The target is a thioredoxin family protein from Bacillaceae.

Target sequence: MQEITSAEELENVLDDNMQRAFLLLIKAPRCTVCEAVEQQLTSFMNAYSSVIVNKISLEKVPSVSGKFLVFAAPTILIFKGGKEVWRGSRFISYDEMERVFRNM

Starting minibinder: NFHLDFSNLPGKTRAELEEMLRELEIMLAKGMALHKRMGKDPSATKEQIDKLRKIMQYIFVGILKVEAEIAAQ

Predicted complex (target, then binder):
């Protein structure tokens, strides 16, 4: 899972993937739950190889918080067509994510 | 905000840090409520909304810093 490390890179990735499904994992520093979710998500997304999957750190890129109104970690955002279609925070429901991808 | 000061977290007691955390969480909750109201207010400008988002971001980053200091103690 590739990491976005700057606000400029985030904007470029969003622009480059406007026409595709894109998943963003937002992590906090020293967050055990975030690390567990990253492992689970990496395994889960193996079934969805057409979806672009990136992670971003609130410590490295704090502006992601204000940009998407994210005030909990971990948070997963799913975008399609440049629009947010789903989000989940803290306790991630993979059943909901499957439904999102099925209805795409 | 003028009164938000994260400059000496290691010099604070655990009780002080926990009070700071509580205050920050209240401020963030108030900011989110205001943001929701501004989204329904046709007189709210993009500039005003963007400023509020930056304030809420700053508060949330402060929460993360205070939590990190509590965990380090």
């Amino acid at each position: 899972m590739q990491e976005i490390t700057s606000a400029e890179e985030l904007e470029n990735v969003l622009d480059d993937n406007m026409q595709r499904a894109f998943l963003l994992l937002i992590k906090a520093p020293r967050c055990t739950v975030c690390e567990a979710v990253e492992q689970q998500l990496t395994s889960f997304m193996n079934a969805y190889s057409s979806v672009i999957v990136n992670k971003i750190s609130l410590e490295k890129v704090p502006s992601v918080s204000g940009k998407f109104l994210v005030f909990a970690a971990p948070t997963i955002l799913i975008f399609k067509g440049g629009k947010e279609v789903w989000r989940g925070s803290r306790f991630i429901s993979y059943d909901e994510m499957e439904r999102v991808f099925r209805n795409m | 905000n003028f009164h938000l000061d994260f400059s000496n977290l290691p010099g604070k007691t655990r009780a002080e840090l926990e009070e700071m955390l509580r205050e920050l969480e209240i401020m963030l909750a108030k900011g989110m409520a205001l943001h929701k109201r501004m989204g329904k207010d046709p007189s709210a400008t993009k500039e005003q909304i963007d400023k509020l988002r930056k304030i809420m971001q700053y508060i949330f980053v402060g929460i993360l810093k205070v939590e990190a200091e509590i965990a380090a103690q």

Every structure and every verdict on binding here comes from computation, not from experiment.

Our first design makes two edits to the binder, p.His35Val and p.Met56Leu, and is predicted to bind far worse than the start. In helix 1, His35 rests against target Leu69, which the smaller valine hardly reaches. In helix 2, leucine keeps methionine's contact with target Phe71. Looser packing around Leu69 may contribute, but we cannot separate the two edits.

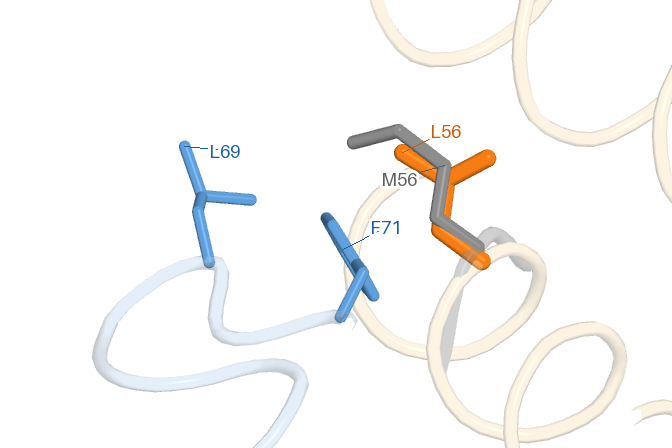
Binder edit p.Met56Leu near target Leu69 and Phe71, with the old side chain in gray, the new one in orange and target residues in blue. Each close-up shows one of several predicted models, with close polar atoms joined by dashes; the discussion ignores those that don't recur across predictions.

Next, p.His35Tyr with p.Gln57Tyr gives a large predicted loss. The binder's Gln57, in helix 2, lies against target Pro62, Ser63, Ser65 and Gly66, and hydrogen-bonds to the Gly66 backbone. With both tyrosines, the binder cannot be placed reliably. Perhaps a bulky ring fits poorly so close to the target's main chain.

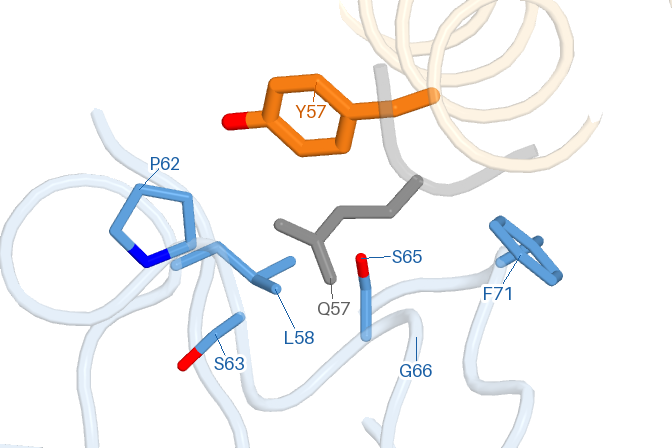
Binder edit p.Gln57Tyr with target Leu58, Pro62, Ser63, Ser65, Gly66 and Phe71.

When we pair p.Met56Leu with p.Ala68Ile, predicted affinity falls sharply. Both positions are in binder helix 2, where Met56 meets target Phe71 and Ala68 just grazes target Arg30. This design has no dependable docked structure, so contacts cannot tell us why.

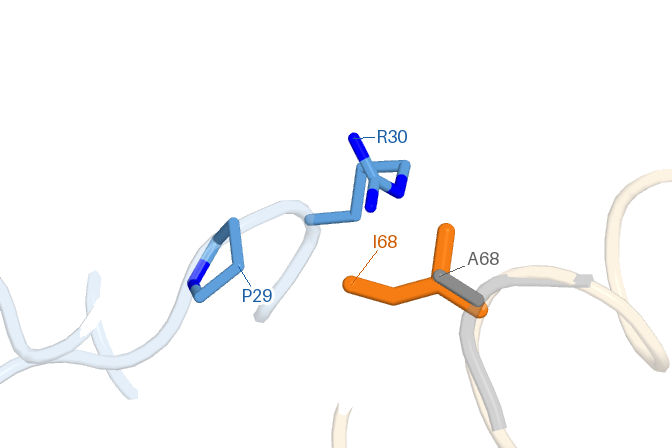
Binder edit p.Ala68Ile, laid onto the earlier design's pose, beside target Pro29 and Arg30.

In helix 1, p.Leu28Pro and p.Met32Ile together are expected to reduce affinity. Both positions still touch target Phe71, but the binder's Arg53 loses its contact with target Gly66. Proline lacks the backbone hydrogen-bond donor that a helix relies on, so a disturbed helix is one plausible cause.

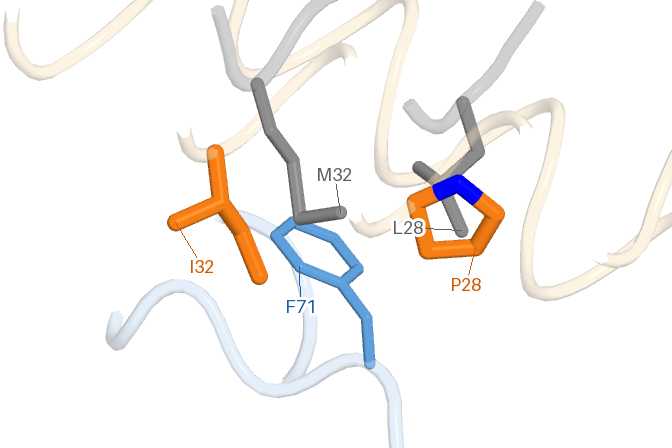
Binder edits p.Met32Ile and p.Leu28Pro beside target Phe71.

Now take p.Met32Gln with p.Gln48Arg, a design predicted to bind better. Glutamine, similar in length to methionine but polar at its tip, keeps the contact with target Phe71. Binder position 48, in helix 2, makes no lasting target contact before or after. The contacts don't explain the improvement, and neither edit can claim it alone. Both carry forward into the new running best.

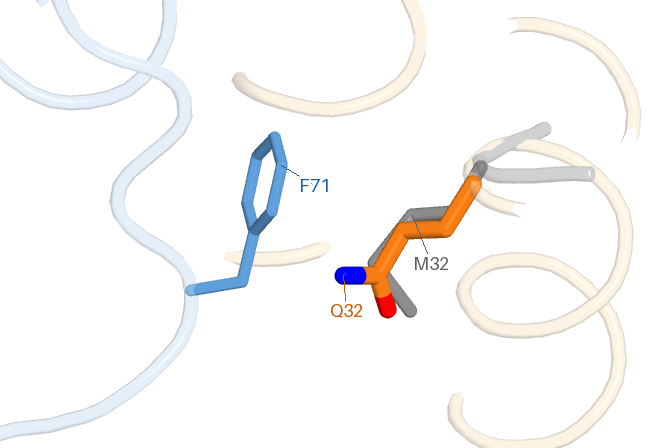
Binder edit p.Met32Gln beside target Phe71.

On that background, p.Leu28Glu and p.Ala68Lys bring a large predicted loss. The binder's Leu28 offers target Phe71 a hydrophobic surface, and its Ala68 sits near target Arg30. No trustworthy arrangement emerges for the new design. We might suspect a carboxylate against an aromatic ring, or repulsion between lysine and arginine.

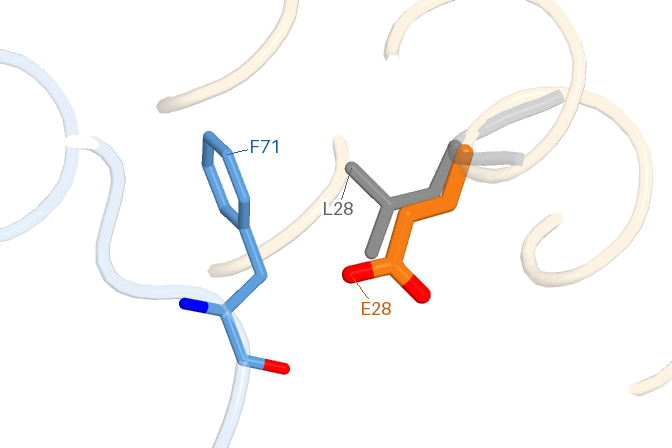
Binder edit p.Leu28Glu, overlaid on the earlier design's pose, with target Phe71.

With p.Leu28Met and p.Arg53Lys, the design is predicted to bind far worse. Arg53, in binder helix 2, lies along target Gly66 and Leu69 and hydrogen-bonds to the backbone of target Lys67. Lysine keeps the charge but lacks arginine's reach and flat guanidinium group. That may matter, although the new placement is uncertain and the residue facing target Phe71 changes too.

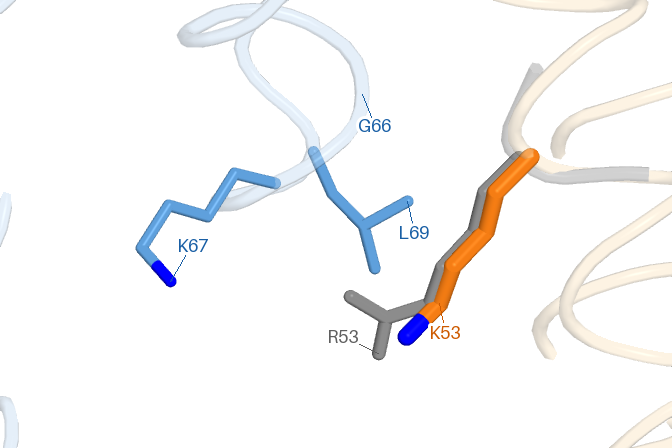
Binder edit p.Arg53Lys, laid onto the earlier design's pose, with target Gly66, Lys67 and Leu69.

Combine p.Arg53Asp with p.Phe60Val, and predicted affinity falls steeply. The binder's Phe60, in helix 2, nestles among target Leu58, Val70, Phe71 and Ala72. Valine would probably fill much less of this hydrophobic patch, and aspartate cannot donate hydrogen bonds as arginine does. We have no reliable complex in which to check either idea.

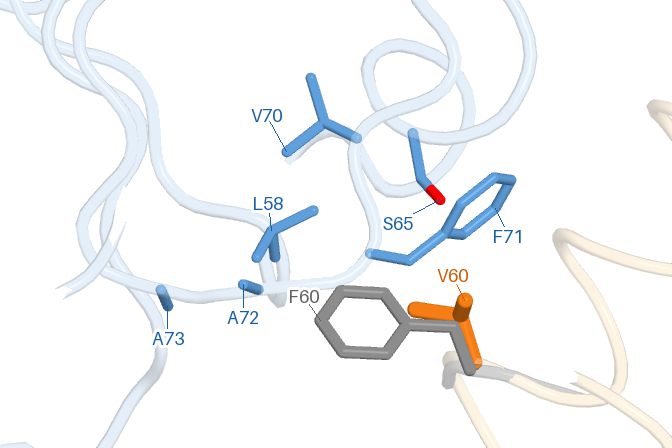
Binder edit p.Phe60Val, overlaid on the earlier design's pose, near target Leu58, Val70, Phe71 and Ala72.

The pair p.Gln57Asp and p.Phe60Thr is expected to reduce affinity greatly. Both side chains get shorter, and the binder finds no well-defined position. Plausibly, aspartate cannot reproduce the hydrogen bond to target Gly66, while threonine covers too little of the patch around target Phe71.

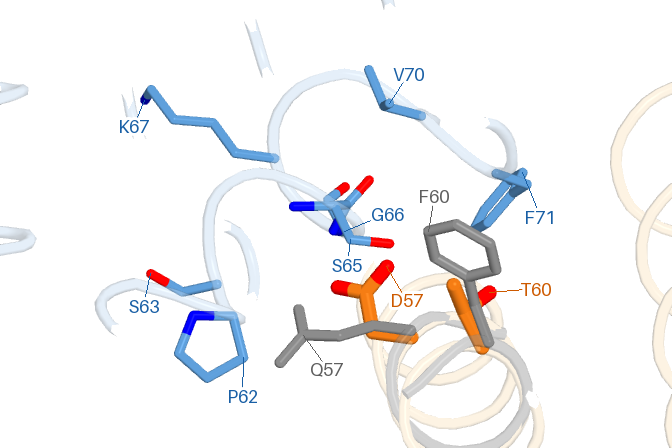
Binder edits p.Gln57Asp and p.Phe60Thr, laid onto the earlier design's pose, near target Pro62, Gly66, Val70 and Phe71.

Then come p.Gln32Met and p.Phe60Met, with a large predicted loss. The binder now docks differently. Its Met32 touches target Glu35 and Ala36 and makes a backbone hydrogen bond to target Gln39, while its Met60 meets target Val33 and Ala36. Since Met32 faces target Phe71 in the starting design, losing the ring at position 60 seems the likelier reason for the move.

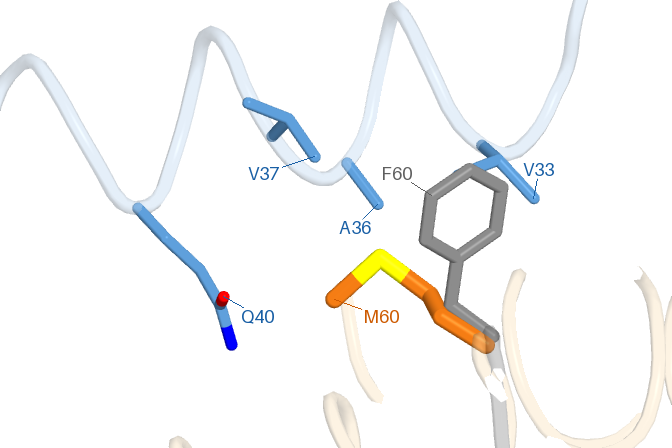
Binder edit p.Phe60Met, with the old binder laid onto the new pose, near target Val33, Ala36, Val37 and Gln40.

A design carrying p.Arg53Glu and p.Phe60Lys is predicted to bind worse. Again the binder sits differently, and neither new residue keeps a consistent hold on the target. Reversing one charge and putting another opposite a hydrophobic patch probably makes the original arrangement unfavorable.

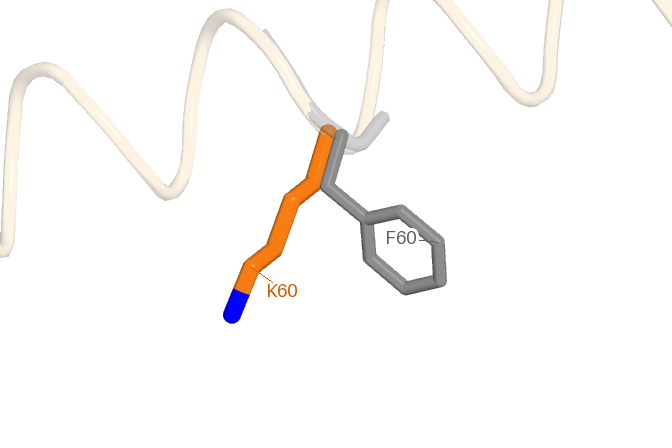
Binder edit p.Phe60Lys, with the old binder laid onto the new pose and no target residue close enough to draw.

With p.Gln32Phe and p.Phe60Val, predicted affinity falls far below that of the running best. Both original residues touch target Phe71, and the new design cannot be docked convincingly. An aromatic ring added in helix 1 apparently does not substitute for the one removed from helix 2.

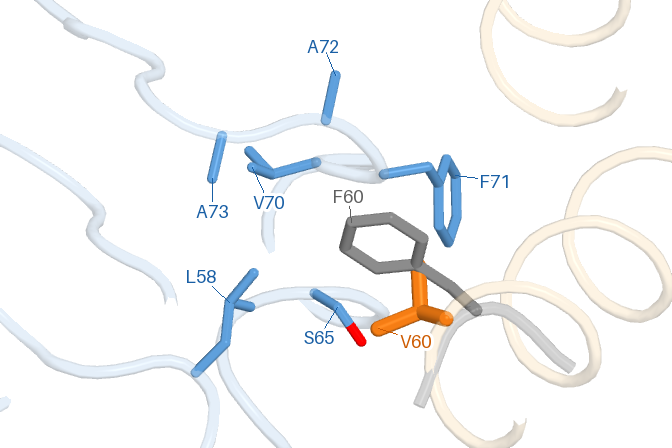
Binder edit p.Phe60Val with target Leu58, Ser65, Val70, Phe71, Ala72 and Ala73.

Next we have p.His3Phe with p.Gln57Glu, which together are expected to enhance affinity. Binder position 3, in a loop, has no persistent target contact either way. Glu57 keeps glutamine's contacts with target Pro62, Ser63 and Gly66, including a modelled hydrogen bond to the Gly66 backbone, but loses Ser65. Its similar length and shape may be why it fits, though the contacts don't account for the predicted gain or tell us which edit supplies it. Both join the running best.

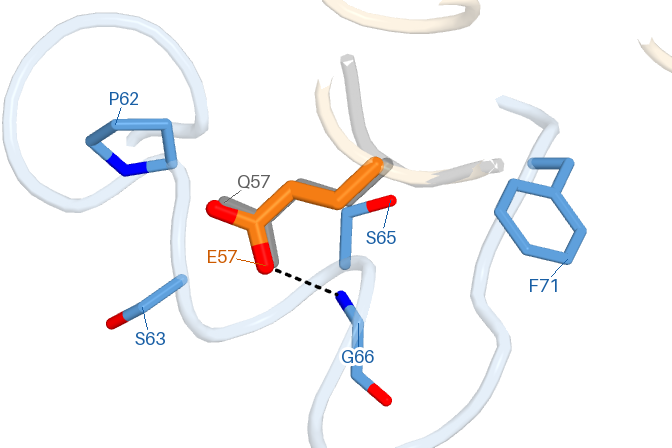
Binder edit p.Gln57Glu with target Pro62, Ser63, Ser65, Gly66 and Phe71.

From there, p.Leu28Phe and p.Phe60Leu produce a large predicted loss. In the running best, Leu28 touches target Phe71, and Phe60 touches target Leu58, Phe71 and Ala72. After the swap, the binder's placement is unresolved. Both positions remain hydrophobic, which suggests that size and shape matter as well.

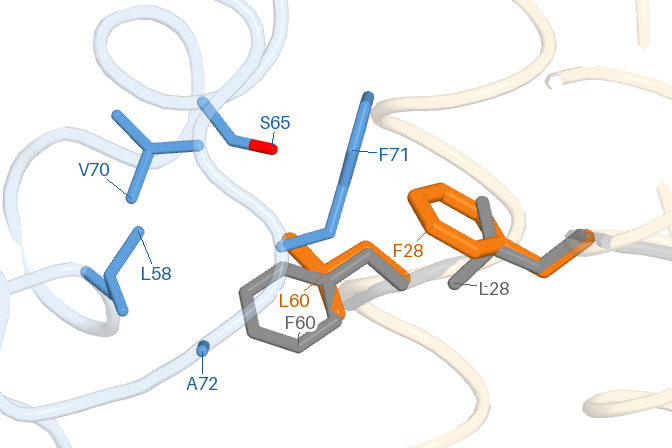
Binder edits p.Phe60Leu and p.Leu28Phe, overlaid on the earlier design's pose, near target Leu58, Phe71 and Ala72.

Put p.Met56Leu together with p.Phe60Trp, and the design is predicted to bind much worse. Each new residue keeps the target partners of the old one. Elsewhere, however, the binder's Glu57 loses both its contact and its hydrogen bond with target Gly66, and its Leu64 parts from target Leu58. The larger ring may prop the helix away, but every design containing p.Met56Leu has fared badly, so we cannot blame tryptophan alone.

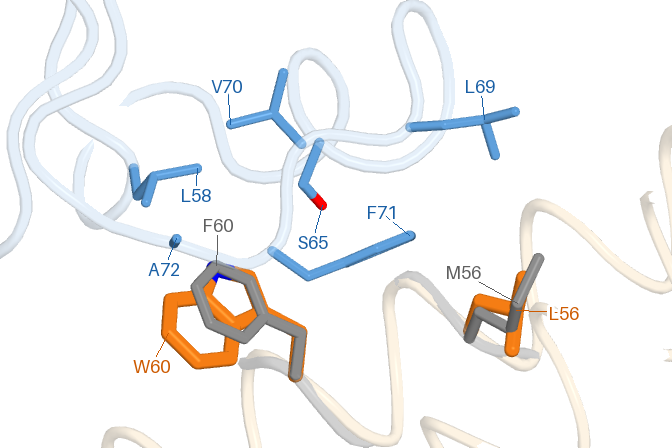
Binder edits p.Phe60Trp and p.Met56Leu near target Leu58, Leu69, Phe71 and Ala72.

For p.Glu57Thr with p.Ala68Trp, predicted affinity falls. Threonine retains target Pro62 and the hydrogen bond to the Gly66 backbone, but no longer fits snugly against Ser63 or Gly66. Tryptophan now leans on target Arg30, and the binder's Arg53 regains contact with target Gly66. These additions may not make up for the shorter side chain at position 57.

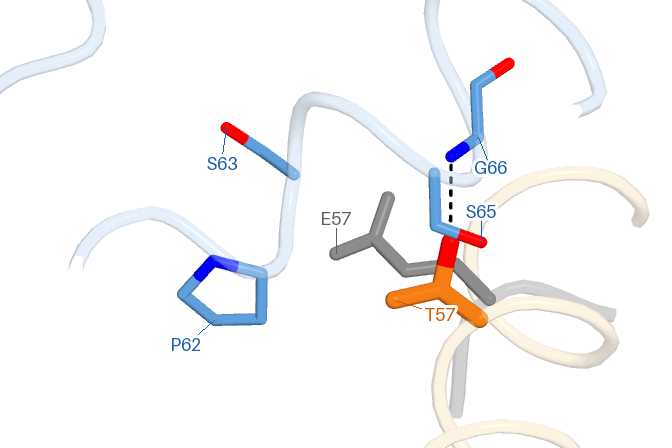
Binder edit p.Glu57Thr with target Pro62, Ser63, Ser65 and Gly66.

The edits p.Ser7Asn and p.Ala15Glu leave predicted affinity essentially unchanged. Binder position 7 is in a loop and position 15 in helix 1, and neither engages the target consistently before or after, which probably explains the indifference. Neither edit is kept.

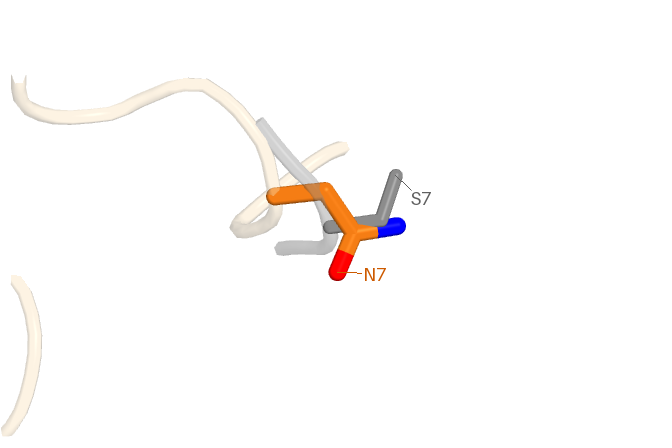
Binder edit p.Ser7Asn, with no target residue near enough to draw.

So the best design overall carries p.His3Phe, p.Met32Gln, p.Gln48Arg and p.Gln57Glu. It is predicted to bind far better than the start, and its interface is modelled with confidence.

Final minibinder: NFFLDFSNLPGKTRAELEEMLRELEIMLAKGQALHKRMGKDPSATKERIDKLRKIMEYIFVGILKVEAEIAAQ

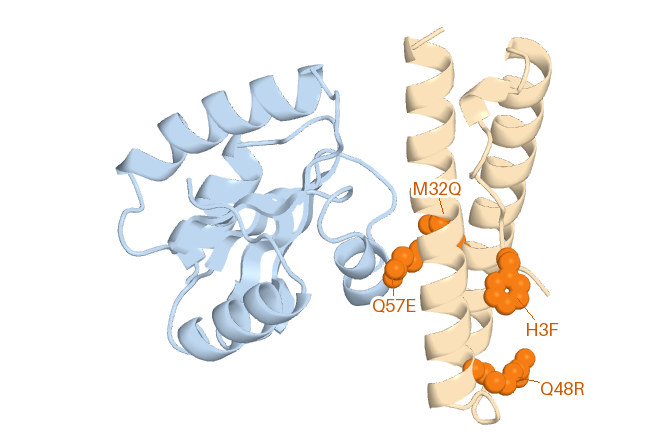
The whole final complex, with the target in pale blue, the binder in pale orange and side chains that differ from the start as orange spheres.

What does this target want from a binder? The predictions favor surrounding target Phe71 with the binder's hydrophobic Leu28, Met56 and Phe60, joined by the polar Gln32. Phe60 also reaches target Leu58 and Ala72, and the binder's Leu64 extends that nonpolar surface to target Ala28 and Leu58. Alongside, they favor longer polar side chains that reach the target's backbone: arginine at binder position 53, bonding to Lys67 and lying against Leu69, and glutamate or glutamine at 57, bonding to Gly66. The binder's Phe3 and Arg48 accompany the predicted gains without any evident interface role.

The predictions disfavor replacing the binder's Phe60, whether with something smaller, larger or charged. They also disfavor replacing its Leu28, His35 or Arg53, putting leucine at 56, using a short or aromatic residue at 57, and enlarging Ala68. Because every design changes two residues at once, each of these preferences is an inference from paired edits.